# Designing a minibinder for a SocA-like Panacea domain

The target is Antitoxin SocA-like Panacea domain-containing protein, from a candidate division Zixibacteria bacterium.

Target sequence: MKLLGKKFLLILLFSPEEGEETNISIAGRTRLMKMGFLFDKEVKSIFNRDKTFEEIELPEYFAWHYGPFSVDLLKDLEFLINQGFINVEISGNLPLAAEVAEYEYWIEDMGEFETREYDEEIFELTDEKGINKAKEIWAVLSENQKKLLIDFKRVLNNTRLDRILEYVYRKYSKDGYIDKSIIRERYLY

Starting binder: MKEILKLLEKKIDASFKKIKKLVKEFEKTGDDGVAKKLIKAYLKYRKYFHRYAQLNGVDEFDEE

Co-folded model of the target and the binder:
């Protein structure tokens, strides 16, 4: 079994944060993208020590206007949503929220006929199809891999997005991922 | 029905290839005009993929 973008998103959403409760939701496409980036850069090599998967490879990231971004991981998310593995709940009136604005403004802002309201998107696994698929993948993980992913999700899913962006911008600015950012001065001095 | 799905598959593949080319161009230039083209190409890809998913119904998990 390979752990690529789709399977990564499933176990990320499935992962508990502290106790045994699974399917802890994640709010915002930007948060998901940055979590994928940070897993790839900081966690994957440690995660891959236990050789439980034939291959562990997240989709490629590039330097976007809002920092590191992956069109391939976004494609994986769209697949999982449209095929009934991931449910998207629209919550609150946050049309100009930073998380929604970063992605949805850039994707929807120029598409007058496809413009959607800028609300917060909350992602979780669907009750049967999503959870059952995630359980299959989760069962392949070692106890060390489970602990690592649980700790990773707990920290990043409970950290303010602006703090995650600050960390990413400060640590990865020299790696080229921030070079095209139009918000870099917000986080770099 | 199958003809429509095959046509959409071709459009999905072609539009995503265009997205990948535009990503590479944006990586080189950082050009706002390229960014606008990339956004428009991605919106078109989403429309084709959404339509494909509606017509195809429940599908098996793709291993990537």

Every structure and binding verdict here comes from prediction, not measurement.

## The aromatic patch around target Trp64

Problem: Can you tell me whether I39Y damages the interface?

Solution: Yes, predicted binding suffers. Binder Ile39, in helix 2, rests against target Trp64 and Trp106, whereas the tyrosine candidate cannot be placed reliably. The larger ring may fit poorly between the tryptophans. The starting design remains the baseline.

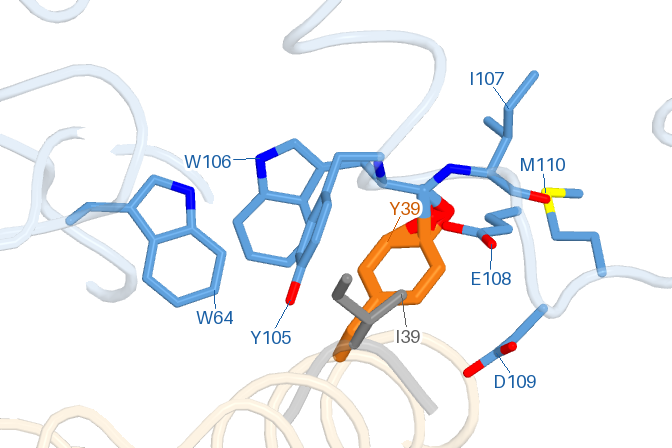
I39Y near target Trp64 and Trp106, with the old side chain gray, the new one orange and target residues blue. Only one of the repeated predictions is pictured each time, with dashes for its possible hydrogen bonds; the text goes by what most predictions agree on, which may be fewer bonds.

Problem: Is F26Y likely to harm binding?

Solution: Yes, it is predicted to be harmful. Binder Phe26, in helix 1, nestles against target Phe62, Trp64, His65 and Lys180. With tyrosine the binding arrangement becomes uncertain, suggesting that an added hydroxyl suits this site poorly. Phe26 stays.

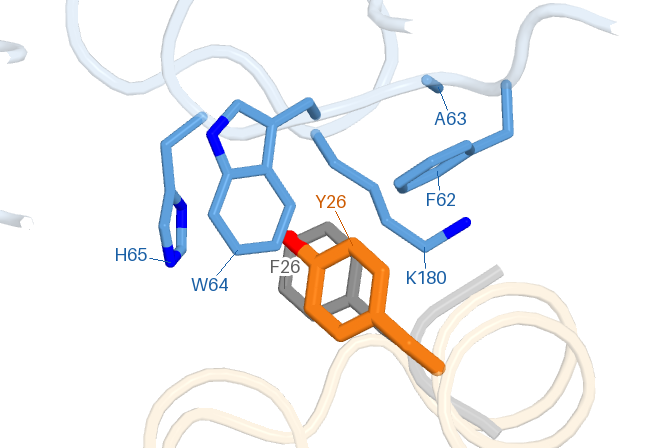
F26Y beside target Phe62, Trp64, His65 and Lys180.

## Helix 2, the tail and the aromatic patch

Problem: Does L43N with D59L reduce binding to the target?

Solution: No, predicted binding rises greatly, and this candidate becomes the baseline. In binder helix 2, Leu43 grazes target Ile107 and Glu108, while Asn43 grazes Trp106. In the binder's tail loop, Leu59 keeps Asp59's backbone hydrogen bond to target Gln83, loses the one to Lys129, and settles against Phe79 and Gln83.

Binder Phe61 also reaches target Phe79, and binder Gly57 bonds to Gln83, although binder His50 loses its bond to Asn82. Better hydrophobic cover of Phe79 may explain the gain, but neither substitution is tested alone.

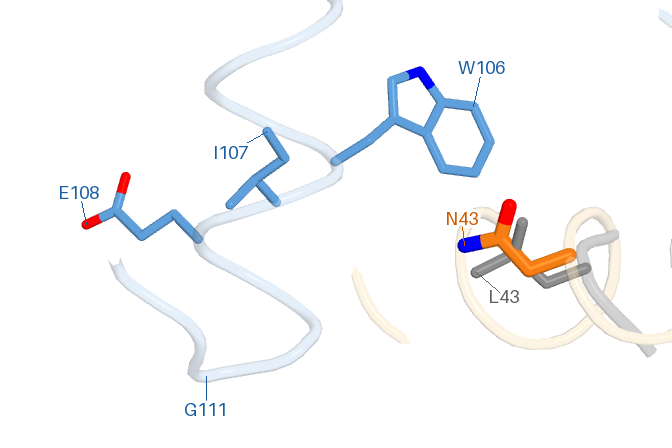
L43N near target Trp106, Ile107 and Glu108.

Problem: How does binding shift, if at all, with E60N and E63D?

Solution: It shifts sharply downward in the prediction, so neither is kept. In the baseline's tail, Glu60 brushes target Phe79 and Glu63 lies against target Lys7. The candidate has no dependable placement, leaving the cost of these modest changes unexplained.

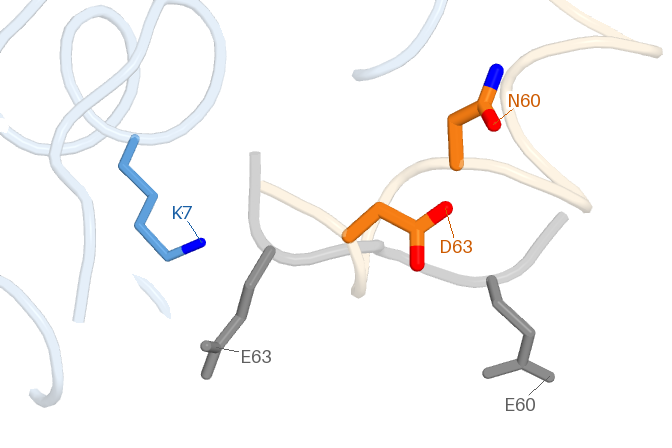
E63D and E60N, shown with target Lys7.

Problem: Would H50R damage the interface?

Solution: No, it is expected to benefit binding and joins the baseline. At this helix 2 position, histidine and arginine both only skim target Asn82, so the contacts do not explain the improvement.

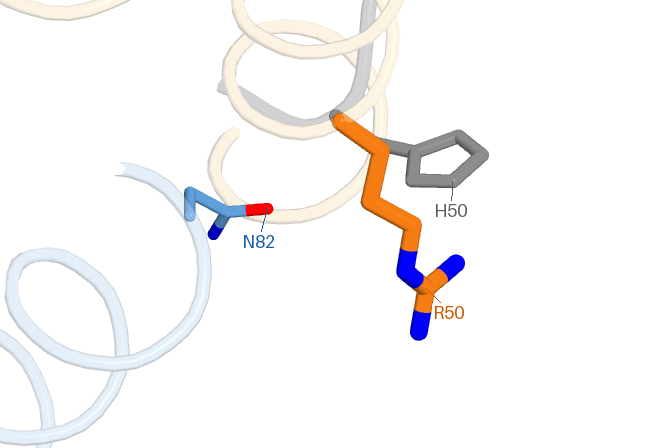
H50R beside target Asn82.

Problem: Is F26Y together with I39V likely to be harmful?

Solution: Yes, the predicted harm is large, and both are dropped. Binder Tyr26 keeps most of phenylalanine's contacts and hydrogen-bonds to target His65, but binder Glu27 loses its backbone bond to target Lys180. Binder Val39 retains target Trp64 and Tyr105 and adds Trp106 and Asp109. New contacts evidently need not mean a better fit. F26Y is a plausible contributor, given its effect alone.

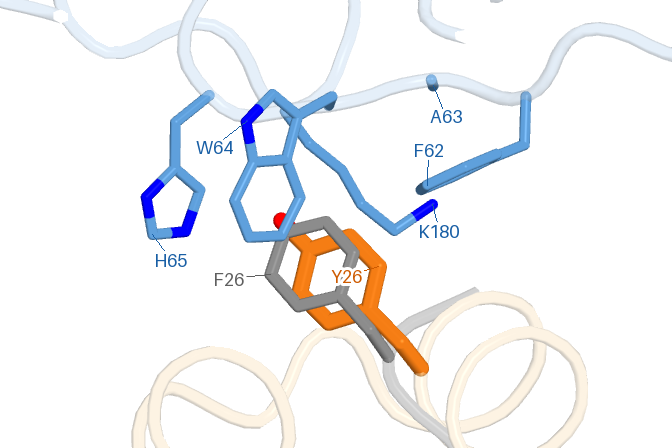
F26Y among target Phe62, Trp64, His65 and Lys180.

Problem: Do N43R and V58L reduce binding?

Solution: Yes, they greatly reduce computed binding, and the baseline stands. Binder Asn43 sits at the fringe of target Trp106, Ile107 and Asp109, and binder Val58 at the fringe of Gln83. These light contacts do not reveal why the candidate loses a well-defined position on the target.

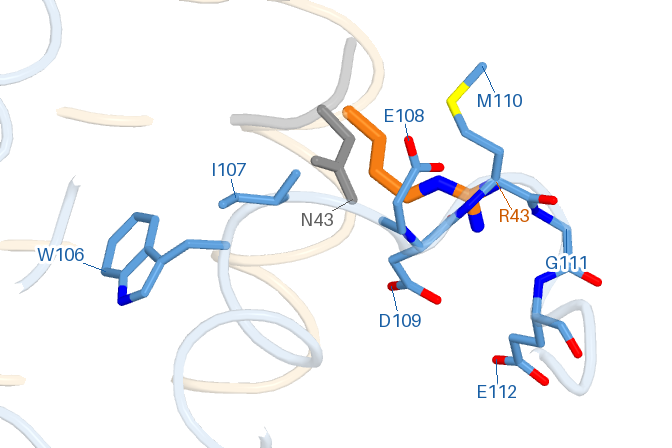
N43R laid onto the earlier design's pose, near target Trp106, Ile107 and Asp109.

## The helical face and the tip of the tail

Problem: Could you tell me how binding shifts, if at all, with I19T?

Solution: Predicted binding shifts upward, and Thr19 enters the baseline. Like isoleucine, the smaller, more polar threonine in helix 1 touches target Val71. Elsewhere, binder Asp32 gains a hydrogen bond to target Tyr105, and binder Arg50 forms a salt bridge with target Glu78 while nearing the like-charged Arg29. The benefit may come from a subtle reseating of the helices.

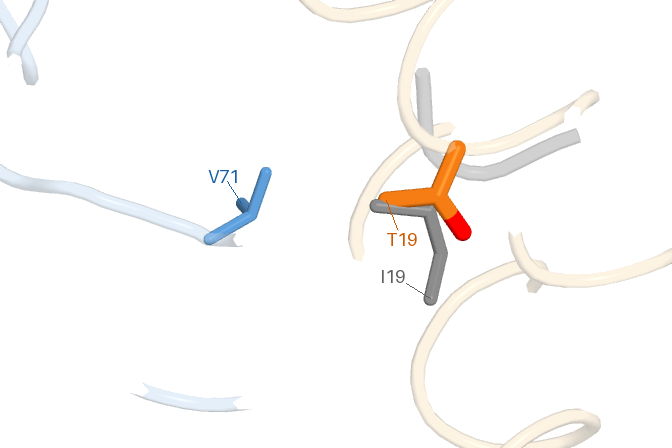
I19T next to target Val71.

Problem: Can you say whether E64N damages the interface?

Solution: No, modelled binding holds about level, and the baseline is unchanged. The binder's terminal residue only brushes target Lys2 in either form, which may be why its charge matters little. The bond from binder Asp32 to target Tyr105 disappears without evident cost.

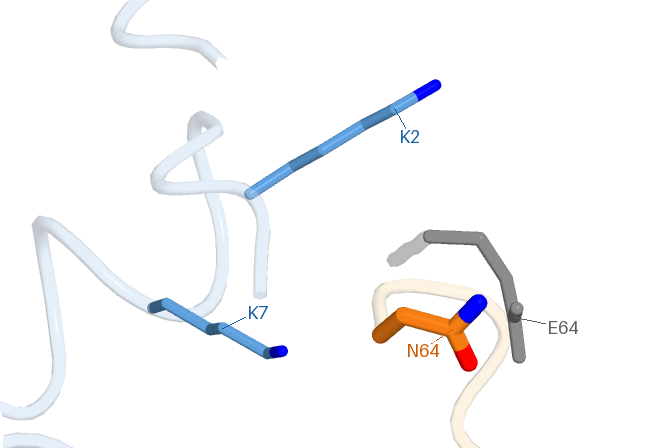
E64N with target Lys2 and Lys7.

Problem: Are K40Y and E63Y likely to harm binding?

Solution: Yes, severely according to the prediction, so neither is retained. Binder position 40, in helix 2, makes no lasting contact either way. Binder Glu63 hydrogen-bonds to the target backbone from Leu4 through Lys7, whereas Tyr63 finds no stable partner. Binder Gly57 also loses its bond to target Gln83. A loosened tail is plausible, though K40Y may contribute.

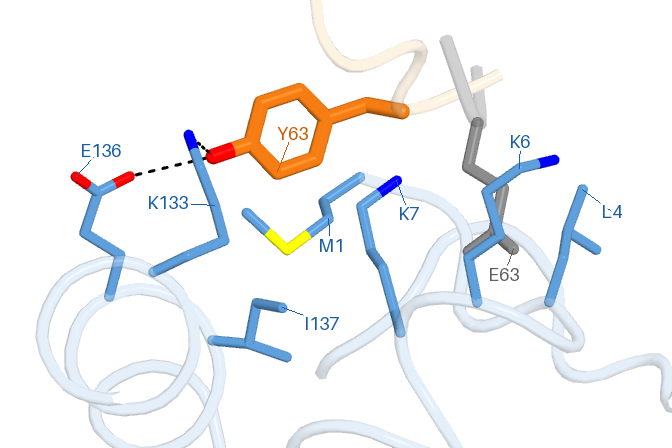
E63Y near target Leu4, Lys6 and Lys7.

Problem: Does V23P with K36R reduce binding?

Solution: Yes, predicted binding falls steeply, and the pair is discarded. Binder Val23 spans target Phe62 and Val71, while Pro23 keeps only Phe62. Binder Lys36 grazes target Tyr105, but Arg36 has no regular partner.

Some contacts appear, including a hydrogen bond from binder Thr19 to target Lys75, yet binder Phe16 leaves target Val71 and Asp72. Proline lacks the amide hydrogen that a helix relies on and may distort helix 1, although its effect is not isolated.

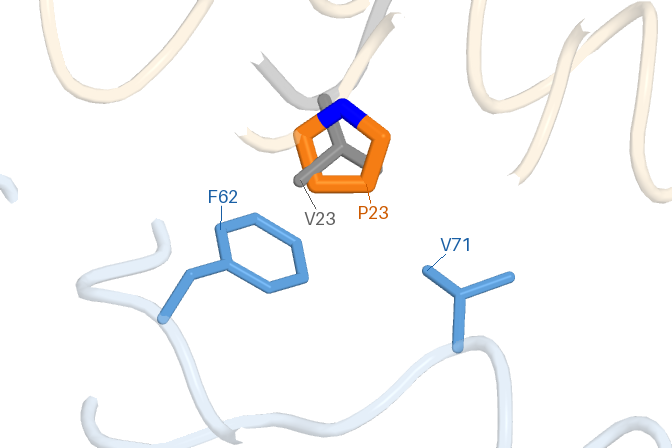
V23P beside target Phe62 and Val71.

Problem: Which way does binding move, if at all, with L38A?

Solution: It is predicted to move downward, so Leu38 stays. This helix 2 leucine leans on target Trp106, while alanine scarcely reaches Trp106 or Trp64. Helix 1 contacts rearrange too: binder Val23 and Lys24 gain target Trp64 and Phe62 respectively, while binder Thr19 loses Val71 and Phe26 loses Phe62. Leucine's bulk probably helps seat both helices.

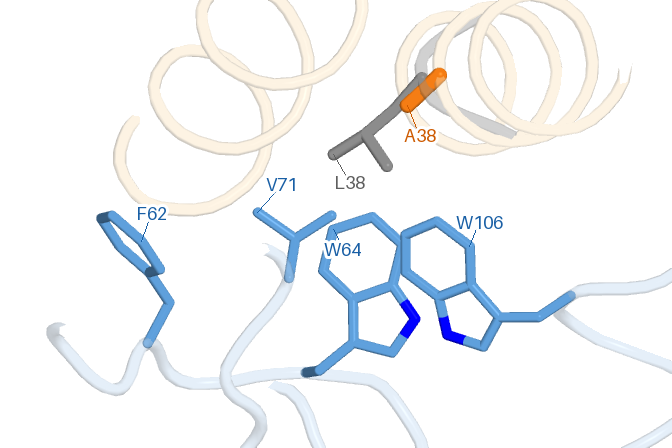
L38A among target Phe62, Trp64, Val71 and Trp106.

## The binder's aromatic side chains and tail

Problem: Would F26E with E63F damage the interface?

Solution: Yes, modelled binding suffers greatly, and neither is adopted. The baseline holds Phe26 in the target's aromatic patch and Glu63 against target Leu4 through Lys7, but the candidate yields no trustworthy complex. Burying a carboxylate among aromatic rings is probably costly, and the tail substitution may add to the loss.

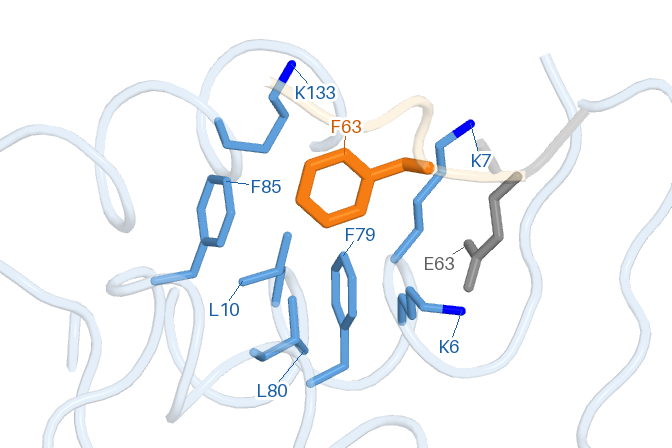
E63F with target Lys6, Lys7 and Phe79.

Problem: Is the combination of Y42F, E63H and E64N likely to be harmful?

Solution: No, it is predicted to be beneficial, and all three enter the baseline. In binder helix 2, Phe42 gives up tyrosine's hydrogen bond to the target Leu74 backbone, keeps contact with Leu74 and Trp106, and adds Lys75 and Glu78.

Binder His63 trades glutamate's network for a backbone bond to target Lys6 and removes a negative charge near target Asp76. Binder Phe61 gains a backbone bond to Lys6 but leaves target Phe79, and binder position 64 now skims target Lys75 instead of Lys2. E64N alone is about neutral, so closer ring packing or reduced repulsion may be responsible.

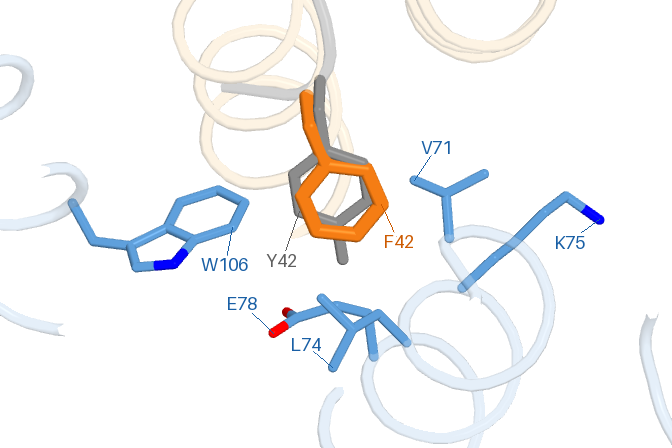
Y42F near target Leu74, Lys75, Glu78 and Trp106.

Problem: Do F26M and E27T reduce binding?

Solution: Yes, expected binding drops heavily, and the baseline stands. Binder Phe26 fills the aromatic patch, while binder Glu27 touches target Phe62 and makes a backbone bond to Lys180. The candidate's placement is uncertain. Flexible methionine may be a poor substitute for a flat ring, but the two effects cannot be separated.

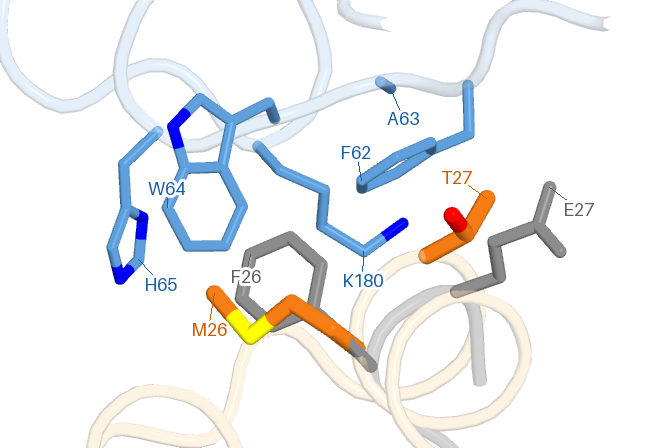
F26M and E27T laid onto the earlier design's pose, near target Phe62, Trp64 and Lys180.

Problem: How, if at all, does binding shift with F26M, V58G and F61E?

Solution: It shifts far downward in the prediction, and none is kept. Besides replacing binder Phe26, this candidate changes Val58, which grazes target Gln83, and Phe61, which sits among target Leu10, Leu80, Phe85, Lys6, Lys7 and Lys133. No reliable arrangement emerges. Losing both rings probably removes anchors at separate sites, and glycine may slacken the tail.

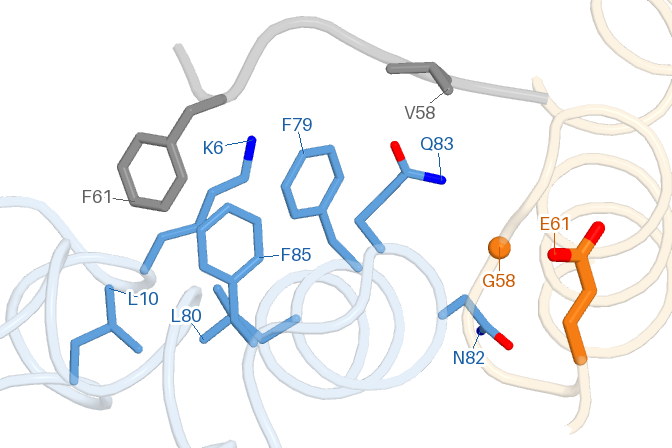
F61E and V58G laid onto the earlier design's pose, near target Leu10, Leu80, Gln83 and Phe85.

## The whole interface

The best design carries I19T, Y42F, L43N, H50R, D59L, E63H and E64N, and is predicted to bind far better than the start.

Final binder: MKEILKLLEKKIDASFKKTKKLVKEFEKTGDDGVAKKLIKAFNKYRKYFRRYAQLNGVLEFDHN

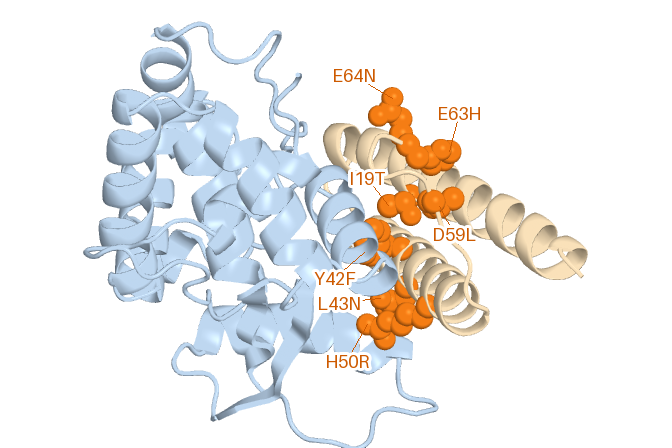
The final complex, with the target pale blue, the binder pale orange and side chains that differ from the start as orange spheres.

The predictions favor nonpolar binder side chains against target Phe62, Trp64 and Trp106: phenylalanine at 26, leucine at 38 and isoleucine at 39, each supported by a single substitution. Thr19 and Arg50 also help individually, though less directly.

Combined substitutions suggest keeping binder Val23 and Phe42 on the helical face, Asn43 beside target Asp109, Leu59 against target Phe79, and Phe61 by target Leu10, Leu80 and Phe85. The modelled complex also has salt bridges from binder Lys20, Arg46 and Lys47 to target Asp72, Glu78 and Glu112 respectively, although no candidate tests them.

The predictions disfavor tyrosine at binder positions 26 or 39 and alanine at 38. With less certainty about individual causes, they also argue against proline within helix 1, methionine at 26, and a negative charge in place of Phe26 or Phe61.